Editing a minibinder against elongation factor P hydroxylase

Our target is bacterial elongation factor P hydroxylase, or possibly one domain of it. The site spans two helical stretches and the loop between them, where hydrophobic side chains lie among charged ones.

Target sequence: MPTSKPTQQLDTLVTVFNQCFADSVYRTRLQGGGDEPVYIPAQTADSKNTIVFTKDYFSSALHEISHWCIAGDARRNLVDYGYWYAPDGRTAEQQSLFEKVEIKPQALEWIFHRACARGFRVSADNLVAGLGASETFKNNIFVQTLWYCENGINKRAATFARALAERFGGNQYLQKAAYTRCELD

Starting binder, 64 residues: MYKEIVLRLHEIGKGNLTAKLLWAYVTMLDEEDQKKLEEHAEAYGATDDESFVQMALEFAKMLN

Backbone model:
Amino acid sequence: MPTSKPTQQLDTLVTVFNQCFADSVYRTRLQGGGDEPVYIPAQTADSKNTIVFTKDYFSSALHEISHWCIAGDARRNLVDYGYWYAPDGRTAEQQSLFEKVEIKPQALEWIFHRACARGFRVSADNLVAGLGASETFKNNIFVQTLWYCENGINKRAATFARALAERFGGNQYLQKAAYTRCELD
Amino acid sequence: MYKEIVLRLHEIGKGNLTAKLLWAYVTMLDEEDQKKLEEHAEAYGATDDESFVQMALEFAKMLN
Repeated sequence: MPTSKPTQQLDTLVTVFNQCFADSVYRTRLQGGGDEPVYIPAQTADSKNTIVFTKDYFSSALHEISHWCIAGDARRNLVDYGYWYAPDGRTAEQQSLFEKVEIKPQALEWIFHRACARGFRVSADNLVAGLGASETFKNNIFVQTLWYCENGINKRAATFARALAERFGGNQYLQKAAYTRCELD
Repeated sequence: MYKEIVLRLHEIGKGNLTAKLLWAYVTMLDEEDQKKLEEHAEAYGATDDESFVQMALEFAKMLN
């Protein structure tokens, strides 16, 4: 079978994540096939934390991994059923909060996509307006991505991005020149 | 205490989307902003879940 089939690429992605983190101090594994995205902390001392992504899409897995990489210690001890998949519409105030929460994870997701030698689309539309992500939101993601290129990304993210680049060949993921605002149009 | 704020927003957020988003927001704060949140929460003096959510919402609006 060709090595570029979507299912084989997704299996490779899951393998890369699990090699980085499943038997590490983080004790965290990645798993597809969920009905909705969820993070489940380990239920016993002998089990692992689990990141579940939906739709078995490559980009869906990277999205959940990005949130996990941003999540602090206090959050990782709690079940997280994913605010980014809120059911019907958000109020304007809720949309503003959603966009604030999503800047860092989506900037990091763009870096992971580049490490995988893949393009990136902003994940969340402005569902209330039906017009897609706001101009301000896209600009903020771009600025944050450039900030990460200048200042670095955290330890979990750096470990994973390096492993992605090694496996998928996107070796310039922390170079500002790899990112243009028009890619988010 | 920052961890107690996180736990309380998590519990409220099981039935309240605004609290769920605020939970996600406050879990992303660096140490400096965590301390600011603690000071804000103490000064605000929330007495129930509704006022606690309002406290966190006001804090989120105050940061750039």

Every structure and outcome we discuss is computed, and none has been measured.

At the start, the binder's helix 2 supplies most of the interface, reaching from target Gln94 and Leu97 across to Arg75 and Ile70. Helix 1 lies beside target Ala74 and Leu78, and helix 4 beside target Glu93. Each step makes an edit to the template, meaning the best design so far.

Step 1. Does Thr18→Ile, in helix 2, compromise predicted binding relative to the template? Result: No, it matches it. The threonine hydrogen-bonds to target Gln94, whereas isoleucine rests against target Glu93, Gln94 and Leu97. The broader contact may repay the lost hydrogen bond, but with no net gain, the template keeps Thr18.

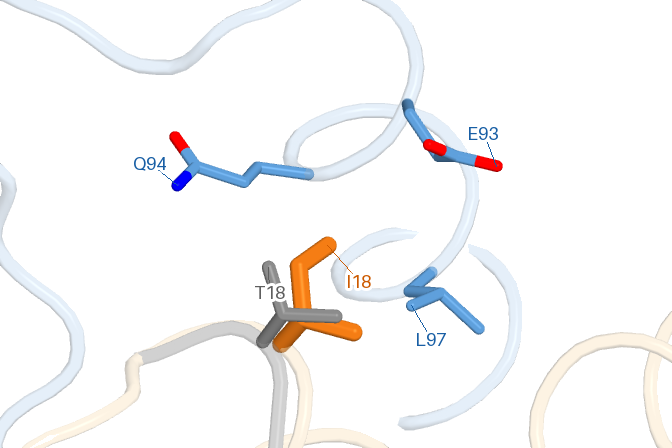
Thr18→Ile beside target Glu93, Gln94 and Leu97, with the old side chain gray, the new one orange and target residues blue. Dashes in these pictures mark polar contacts in a single prediction; the text counts only contacts that most of the models share.

Step 2. Suppose someone makes the edit Leu7→Lys in helix 1. Would that be an upgrade for binding? Result: No, the prediction is more of a wash. Leucine leans on target Leu78, which lysine only grazes. Elsewhere, binder Lys20 gains a hydrogen bond to the backbone of target Gly82, so the lost hydrophobic contact may be either minor or offset. Leu7 stays.

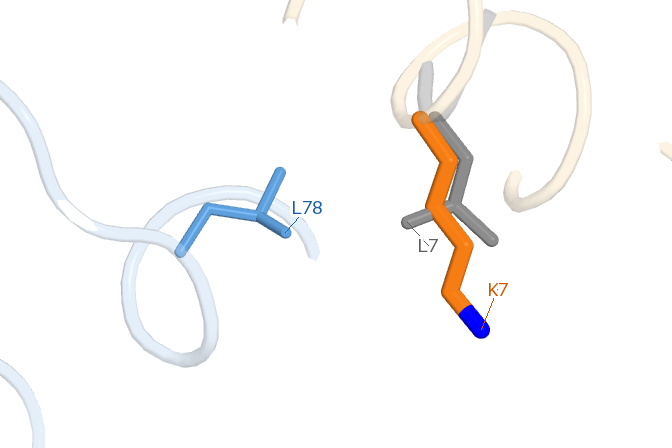
Leu7→Lys beside target Leu78.

Step 3. What is your best estimate: does Lys20→Met, in helix 2, strengthen, weaken or preserve binding? Result: Preserves it, by this prediction. Lysine lies against target Tyr83, while the uncharged methionine meets Trp84 instead. Binder Tyr25 gains contact with target Val101, and binder Thr27 loses its hydrogen bond to target Arg75. These exchanges appear to cancel, and Lys20 remains.

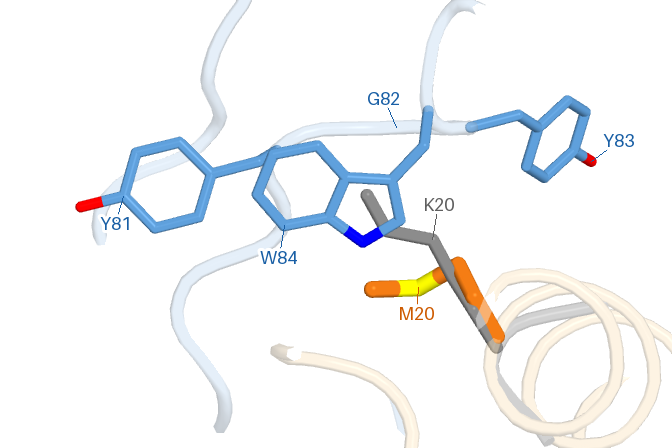
Lys20→Met with target Tyr81, Gly82, Tyr83 and Trp84.

Step 4. Does Leu22→Trp, in helix 2, reduce the binder's affinity for the target? Result: Yes, predicted affinity seems to decrease. Both side chains meet target Leu97, so the large ring finds no new partner, and binder Lys61 loses its salt bridge to target Glu93. Perhaps the bulk disturbs how the neighboring helix sits, though the contacts do not establish the cause. We keep Leu22.

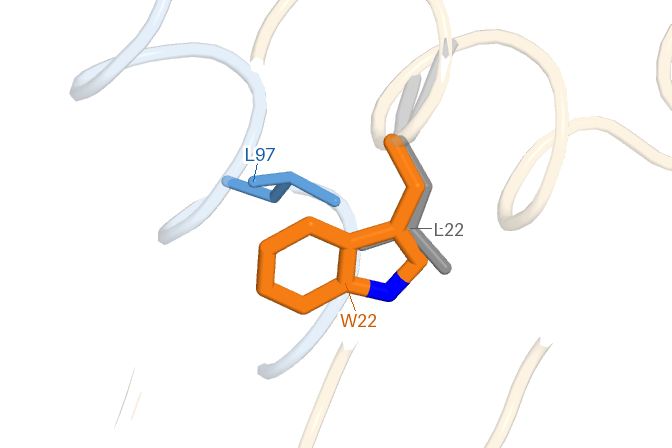
Leu22→Trp next to target Leu97.

Step 5. Does Met28→Leu, late in helix 2, compromise binding relative to the template? Result: No, the two are predicted to match. Methionine reaches target Ile70, Val101 and Pro105, while the shorter leucine retains only Val101. Meanwhile binder Lys20 settles against target Gly82 and hydrogen-bonds to its backbone, possibly making up the difference. Met28 stays.

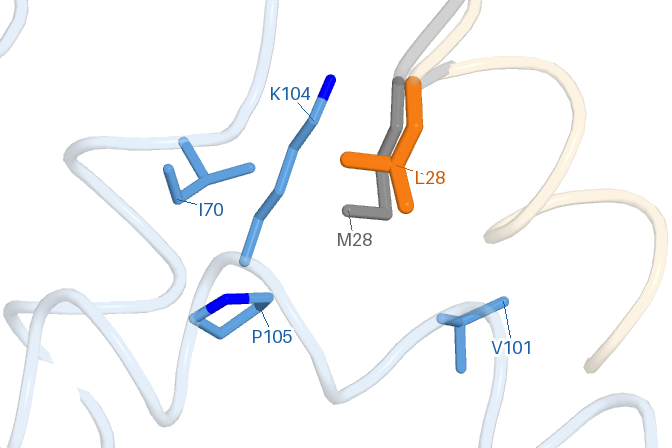
Met28→Leu with target Ile70, Val101, Lys104 and Pro105.

Step 6. Suppose we try Ala60→Val in helix 4. Would that be an upgrade for binding? Result: Yes, a predicted upgrade. Alanine scarcely reaches target Leu97 and Lys100, whereas valine sits against both. Its extra methyl groups plausibly fill a gap beside the leucine and the hydrocarbon stem of the lysine. Val60 enters the template.

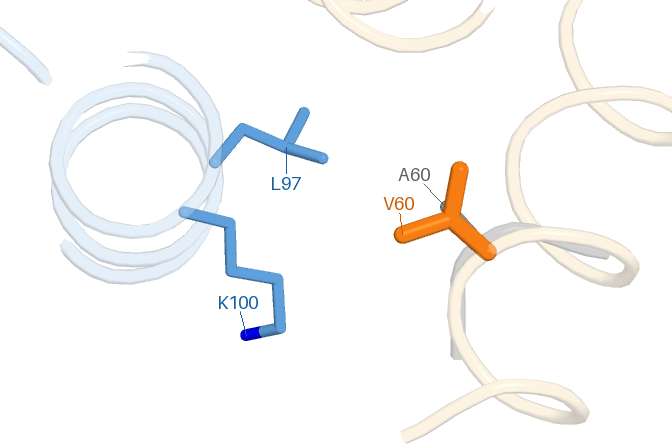
Ala60→Val beside target Leu97 and Lys100.

Step 7. Would you estimate that Val6→Trp, in helix 1, strengthens, weakens or preserves binding? Result: Weakens it, by this computation. Tryptophan keeps valine's contact with target Ala74 and adds Leu78, and binder Lys20 now meets target Gly82. However, binder Trp23 loses target Leu78, and the hydrogen bonds from binder His10 and Thr27 to the target backbone, at Val79 and Gly72 respectively, disappear. The ring may be crowding its neighbors off the loop. Val6 remains.

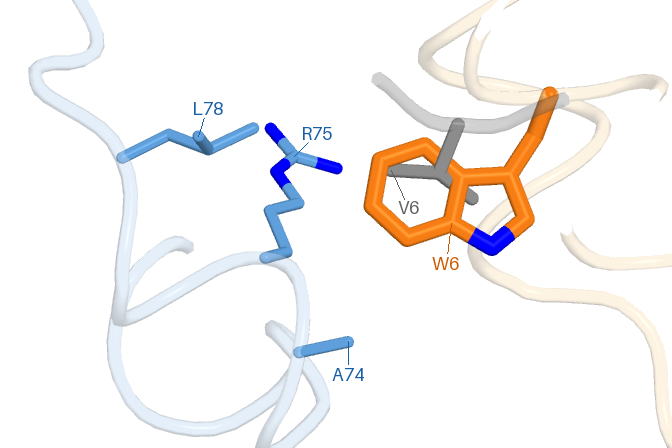
Val6→Trp with target Ala74, Arg75 and Leu78.

Step 8. Does Leu22→Ile, in helix 2, reduce affinity for the target? Result: No, modelled affinity seems steady. Isoleucine preserves leucine's contact with target Leu97, although binder Val60 loses its own contact there. Set beside the tryptophan result, this suggests that the position tolerates different branching more readily than extra bulk. The template keeps Leu22.

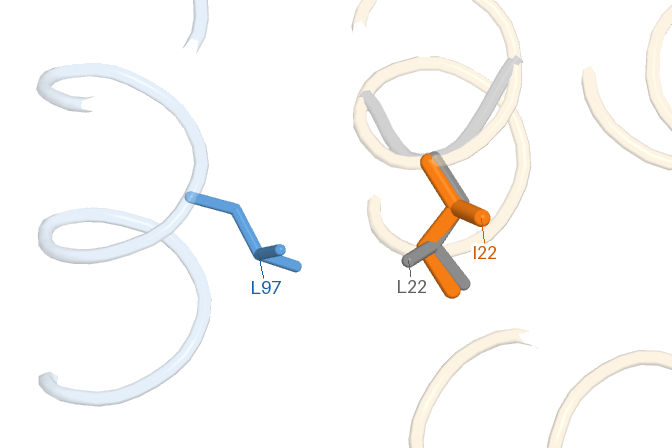
Leu22→Ile next to target Leu97.

Step 9. Does Leu21→Glu, in helix 2, compromise binding relative to the template? Result: Yes, it is predicted to compromise it severely. Leucine nestles among target Gln94, Leu97 and Phe98. Glutamate still meets the latter two and forms a salt bridge with target Arg90, but both it and binder Leu17 lose Gln94. Stripping water from a carboxylate in such hydrophobic surroundings probably costs far more than the salt bridge returns. Leu21 stays.

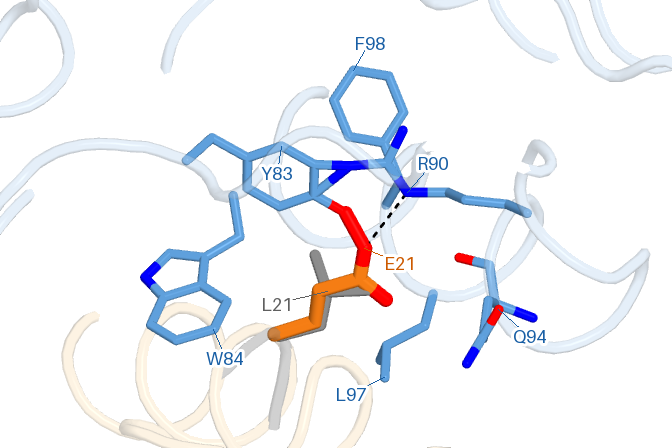
Leu21→Glu among target Arg90, Gln94, Leu97 and Phe98.

Step 10. Suppose someone introduces Asn64→Trp at the binder's C-terminal tip. Would that be an upgrade for binding? Result: No, it is computed to be a wash. Asparagine touches target Lys100, and tryptophan covers both Lys100 and Leu97. Binder Val60 loses Leu97, however, so one contact may simply be replacing another. We keep Asn64.

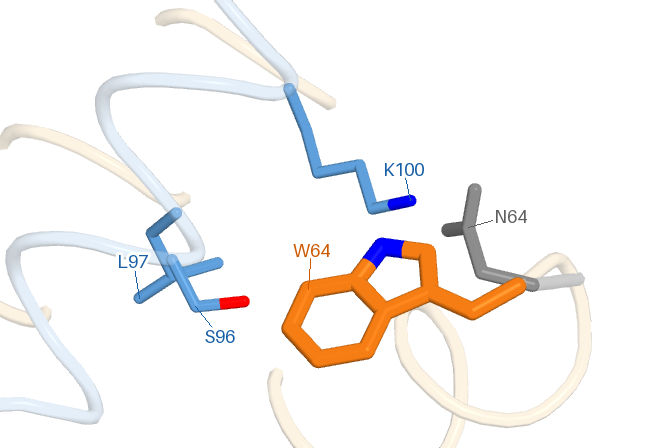
Asn64→Trp with target Ser96, Leu97 and Lys100.

Step 11. What is your estimate for Ala24→Arg, in helix 2: does it strengthen, weaken or preserve binding? Result: Strengthens it, by this prediction. Alanine contacts only target Val101. Arginine keeps that contact, extends to target Tyr83 and forms a salt bridge with target Asp80. These gains apparently outweigh both the nearby positive charge of target Arg75 and binder Val60's lost contact with target Leu97. Arg24 joins Val60 in the template.

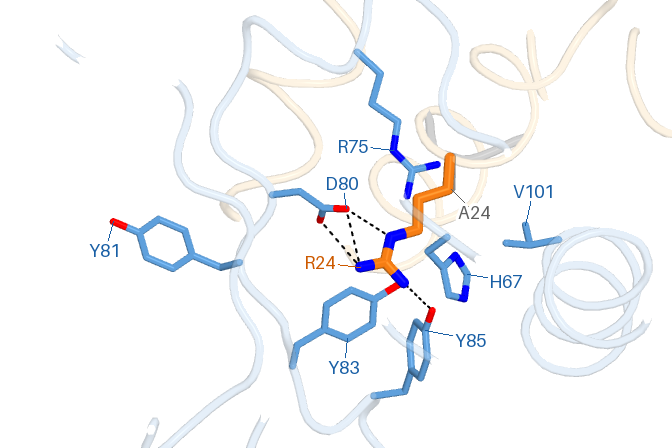
Ala24→Arg among target Arg75, Asp80, Tyr83 and Val101.

Step 12. Does Leu7→Asn, in helix 1, reduce the binder's affinity? Result: No, predicted affinity seems steady. The polar asparagine gives up most of leucine's contact with target Leu78, and nothing is gained elsewhere. Since lysine is tolerated here too, that contact probably contributes little. The template is unchanged.

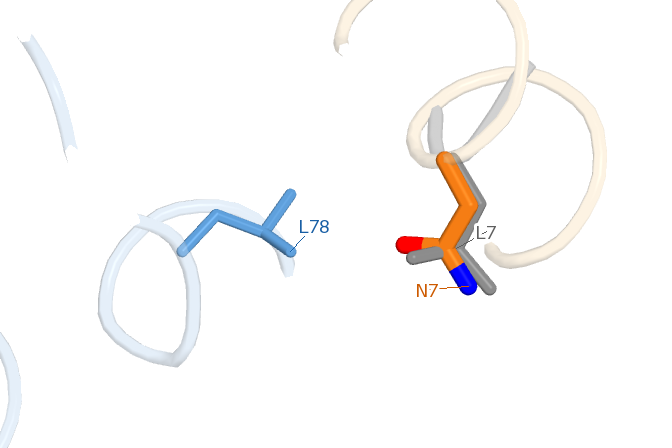
Leu7→Asn beside target Leu78.

Step 13. Does Lys20→His, in helix 2, compromise binding relative to the template? Result: No, modelled binding matches it. In the present template, the lysine forms a salt bridge with target Asp80, hydrogen-bonds to the backbone of Tyr81 and lies along Tyr83. Histidine keeps only the hydrogen bond and adds contact with target Trp84. As with methionine, a different aromatic partner appears to serve about as well. Lys20 stays.

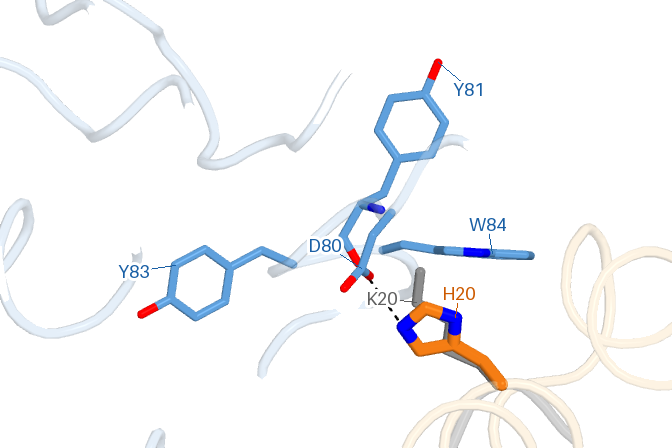
Lys20→His with target Asp80, Tyr81, Tyr83 and Trp84.

Step 14. Suppose we make Leu21→Ile in helix 2. Would that be an upgrade for binding? Result: No, a predicted downgrade. Isoleucine retains target Gln94 and Leu97 but exchanges Phe98 for Tyr83, while binder Val60 regains target Leu97. The two side chains are equal in size and both hydrophobic, so shape is the likely issue: branching nearer the backbone may spoil the fit against Phe98. We keep Leu21.

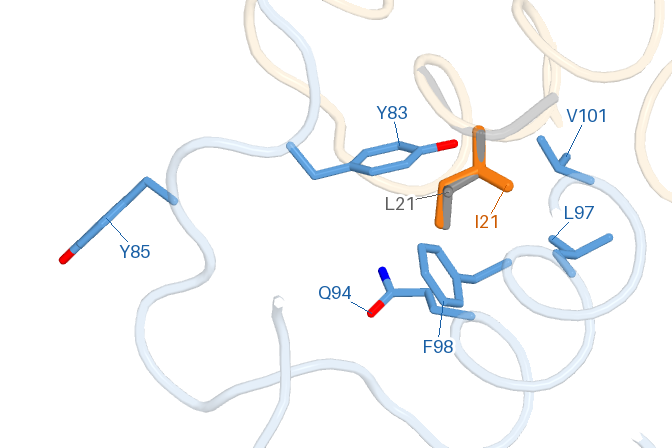
Leu21→Ile among target Tyr83, Gln94, Leu97 and Phe98.

Step 15. Could you estimate whether Arg24→Asp, in helix 2, strengthens, weakens or preserves binding? Result: Preserves it, by this computation. Arginine pairs with target Asp80 while lying near target Arg75, and aspartate reverses the arrangement, pairing with Arg75 while lying near Asp80. It keeps target Val101 but loses Tyr83. Binder Lys20 also comes near target Arg75 and loses its hydrogen bond to target Tyr81. Because the target offers both charges here, either sign can apparently find a partner. Arg24 remains.

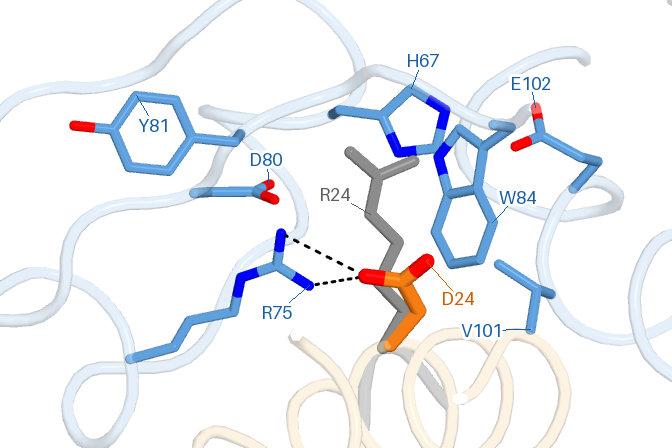
Arg24→Asp among target Arg75, Asp80, Tyr81 and Val101.

Step 16. Does Lys61→Asn, in helix 4, reduce affinity for the target? Result: No, computed affinity seems steady. The salt bridge to target Glu93 disappears, and asparagine merely brushes target Lys100. Ion pairs exposed to water often contribute little, which may be the case here. Losing this same bridge is therefore unlikely, by itself, to explain step 4. Lys61 stays.

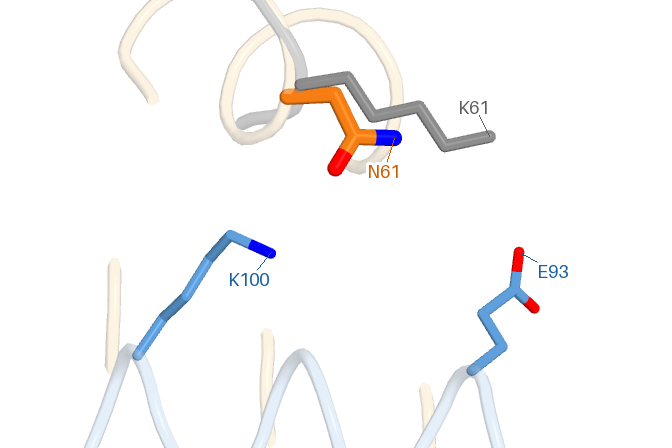
Lys61→Asn with target Glu93 and Lys100.

Step 17. Does Asn16→Asp, in the loop between helices 1 and 2, compromise binding relative to the template? Result: No, it is predicted to match it. Neither residue makes lasting contact with the target, so the added negative charge presumably faces water. The template keeps Asn16.

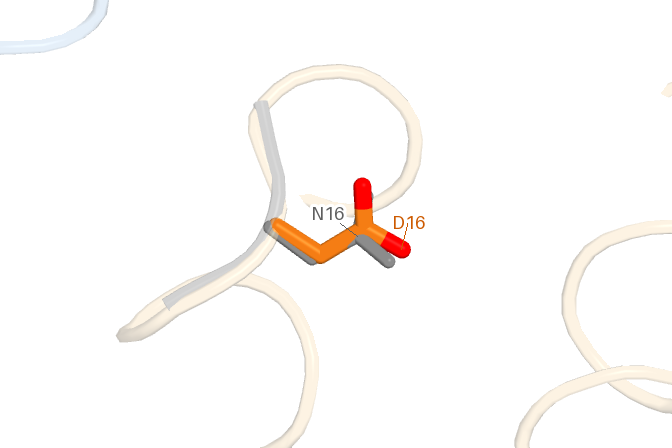
Asn16→Asp, with no target residue near enough to be drawn.

Step 18. Suppose someone makes Gly15→Thr at the end of helix 1. Would that be an upgrade for binding? Result: No, the prediction is another wash. Glycine has no consistent partner on the target, and threonine only skims target Trp84, probably too lightly to matter. Gly15 remains.

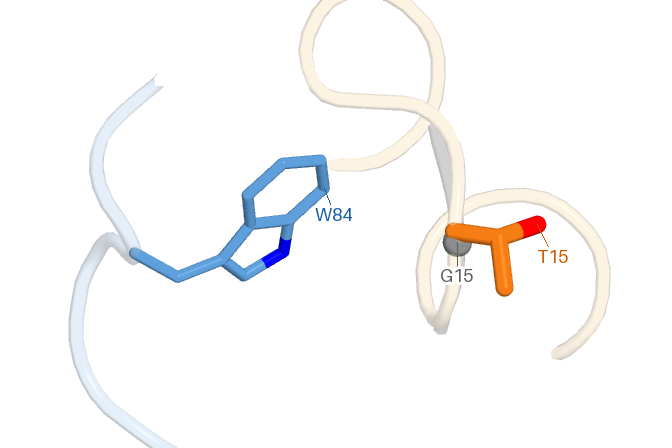
Gly15→Thr near target Trp84.

The best design overall carries Ala60→Val and Ala24→Arg. It is predicted to bind better than the starting design, and its interface is modelled with confidence.

Final binder: MYKEIVLRLHEIGKGNLTAKLLWRYVTMLDEEDQKKLEEHAEAYGATDDESFVQMALEFVKMLN

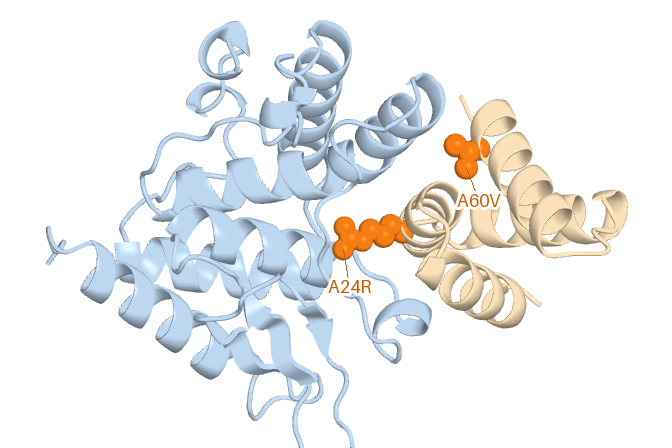
The whole final complex, with the target pale blue, the binder pale orange and the changed side chains, Arg24 and Val60, as orange spheres.

So what does this target want from a binder? The predictions favor an interface carried by helix 2, with binder Leu21 seated against target Gln94, Leu97 and Phe98. At binder position 24, they favor a charged side chain that pairs with target Asp80 or Arg75 while touching Val101: arginine improves on alanine, and aspartate does about as well as arginine. At position 60 they prefer valine to alanine, although its contacts with target Leu97 and Lys100 do not persist in the final model, leaving the reason uncertain.

Around these positions, binder His10, Trp23 and Thr27 hold the target stretch from Gly72 to Asp80, though none is tested directly. Binder positions 6 and 22 appear to suit hydrophobic side chains of modest size. Positions 7, 15, 16, 18, 20, 28, 61 and 64 accept the alternatives tried without clear gain or loss. The predictions argue against tryptophan at 6 or 22, against isoleucine at 21, and most strongly against glutamate at 21, even when it makes a salt bridge.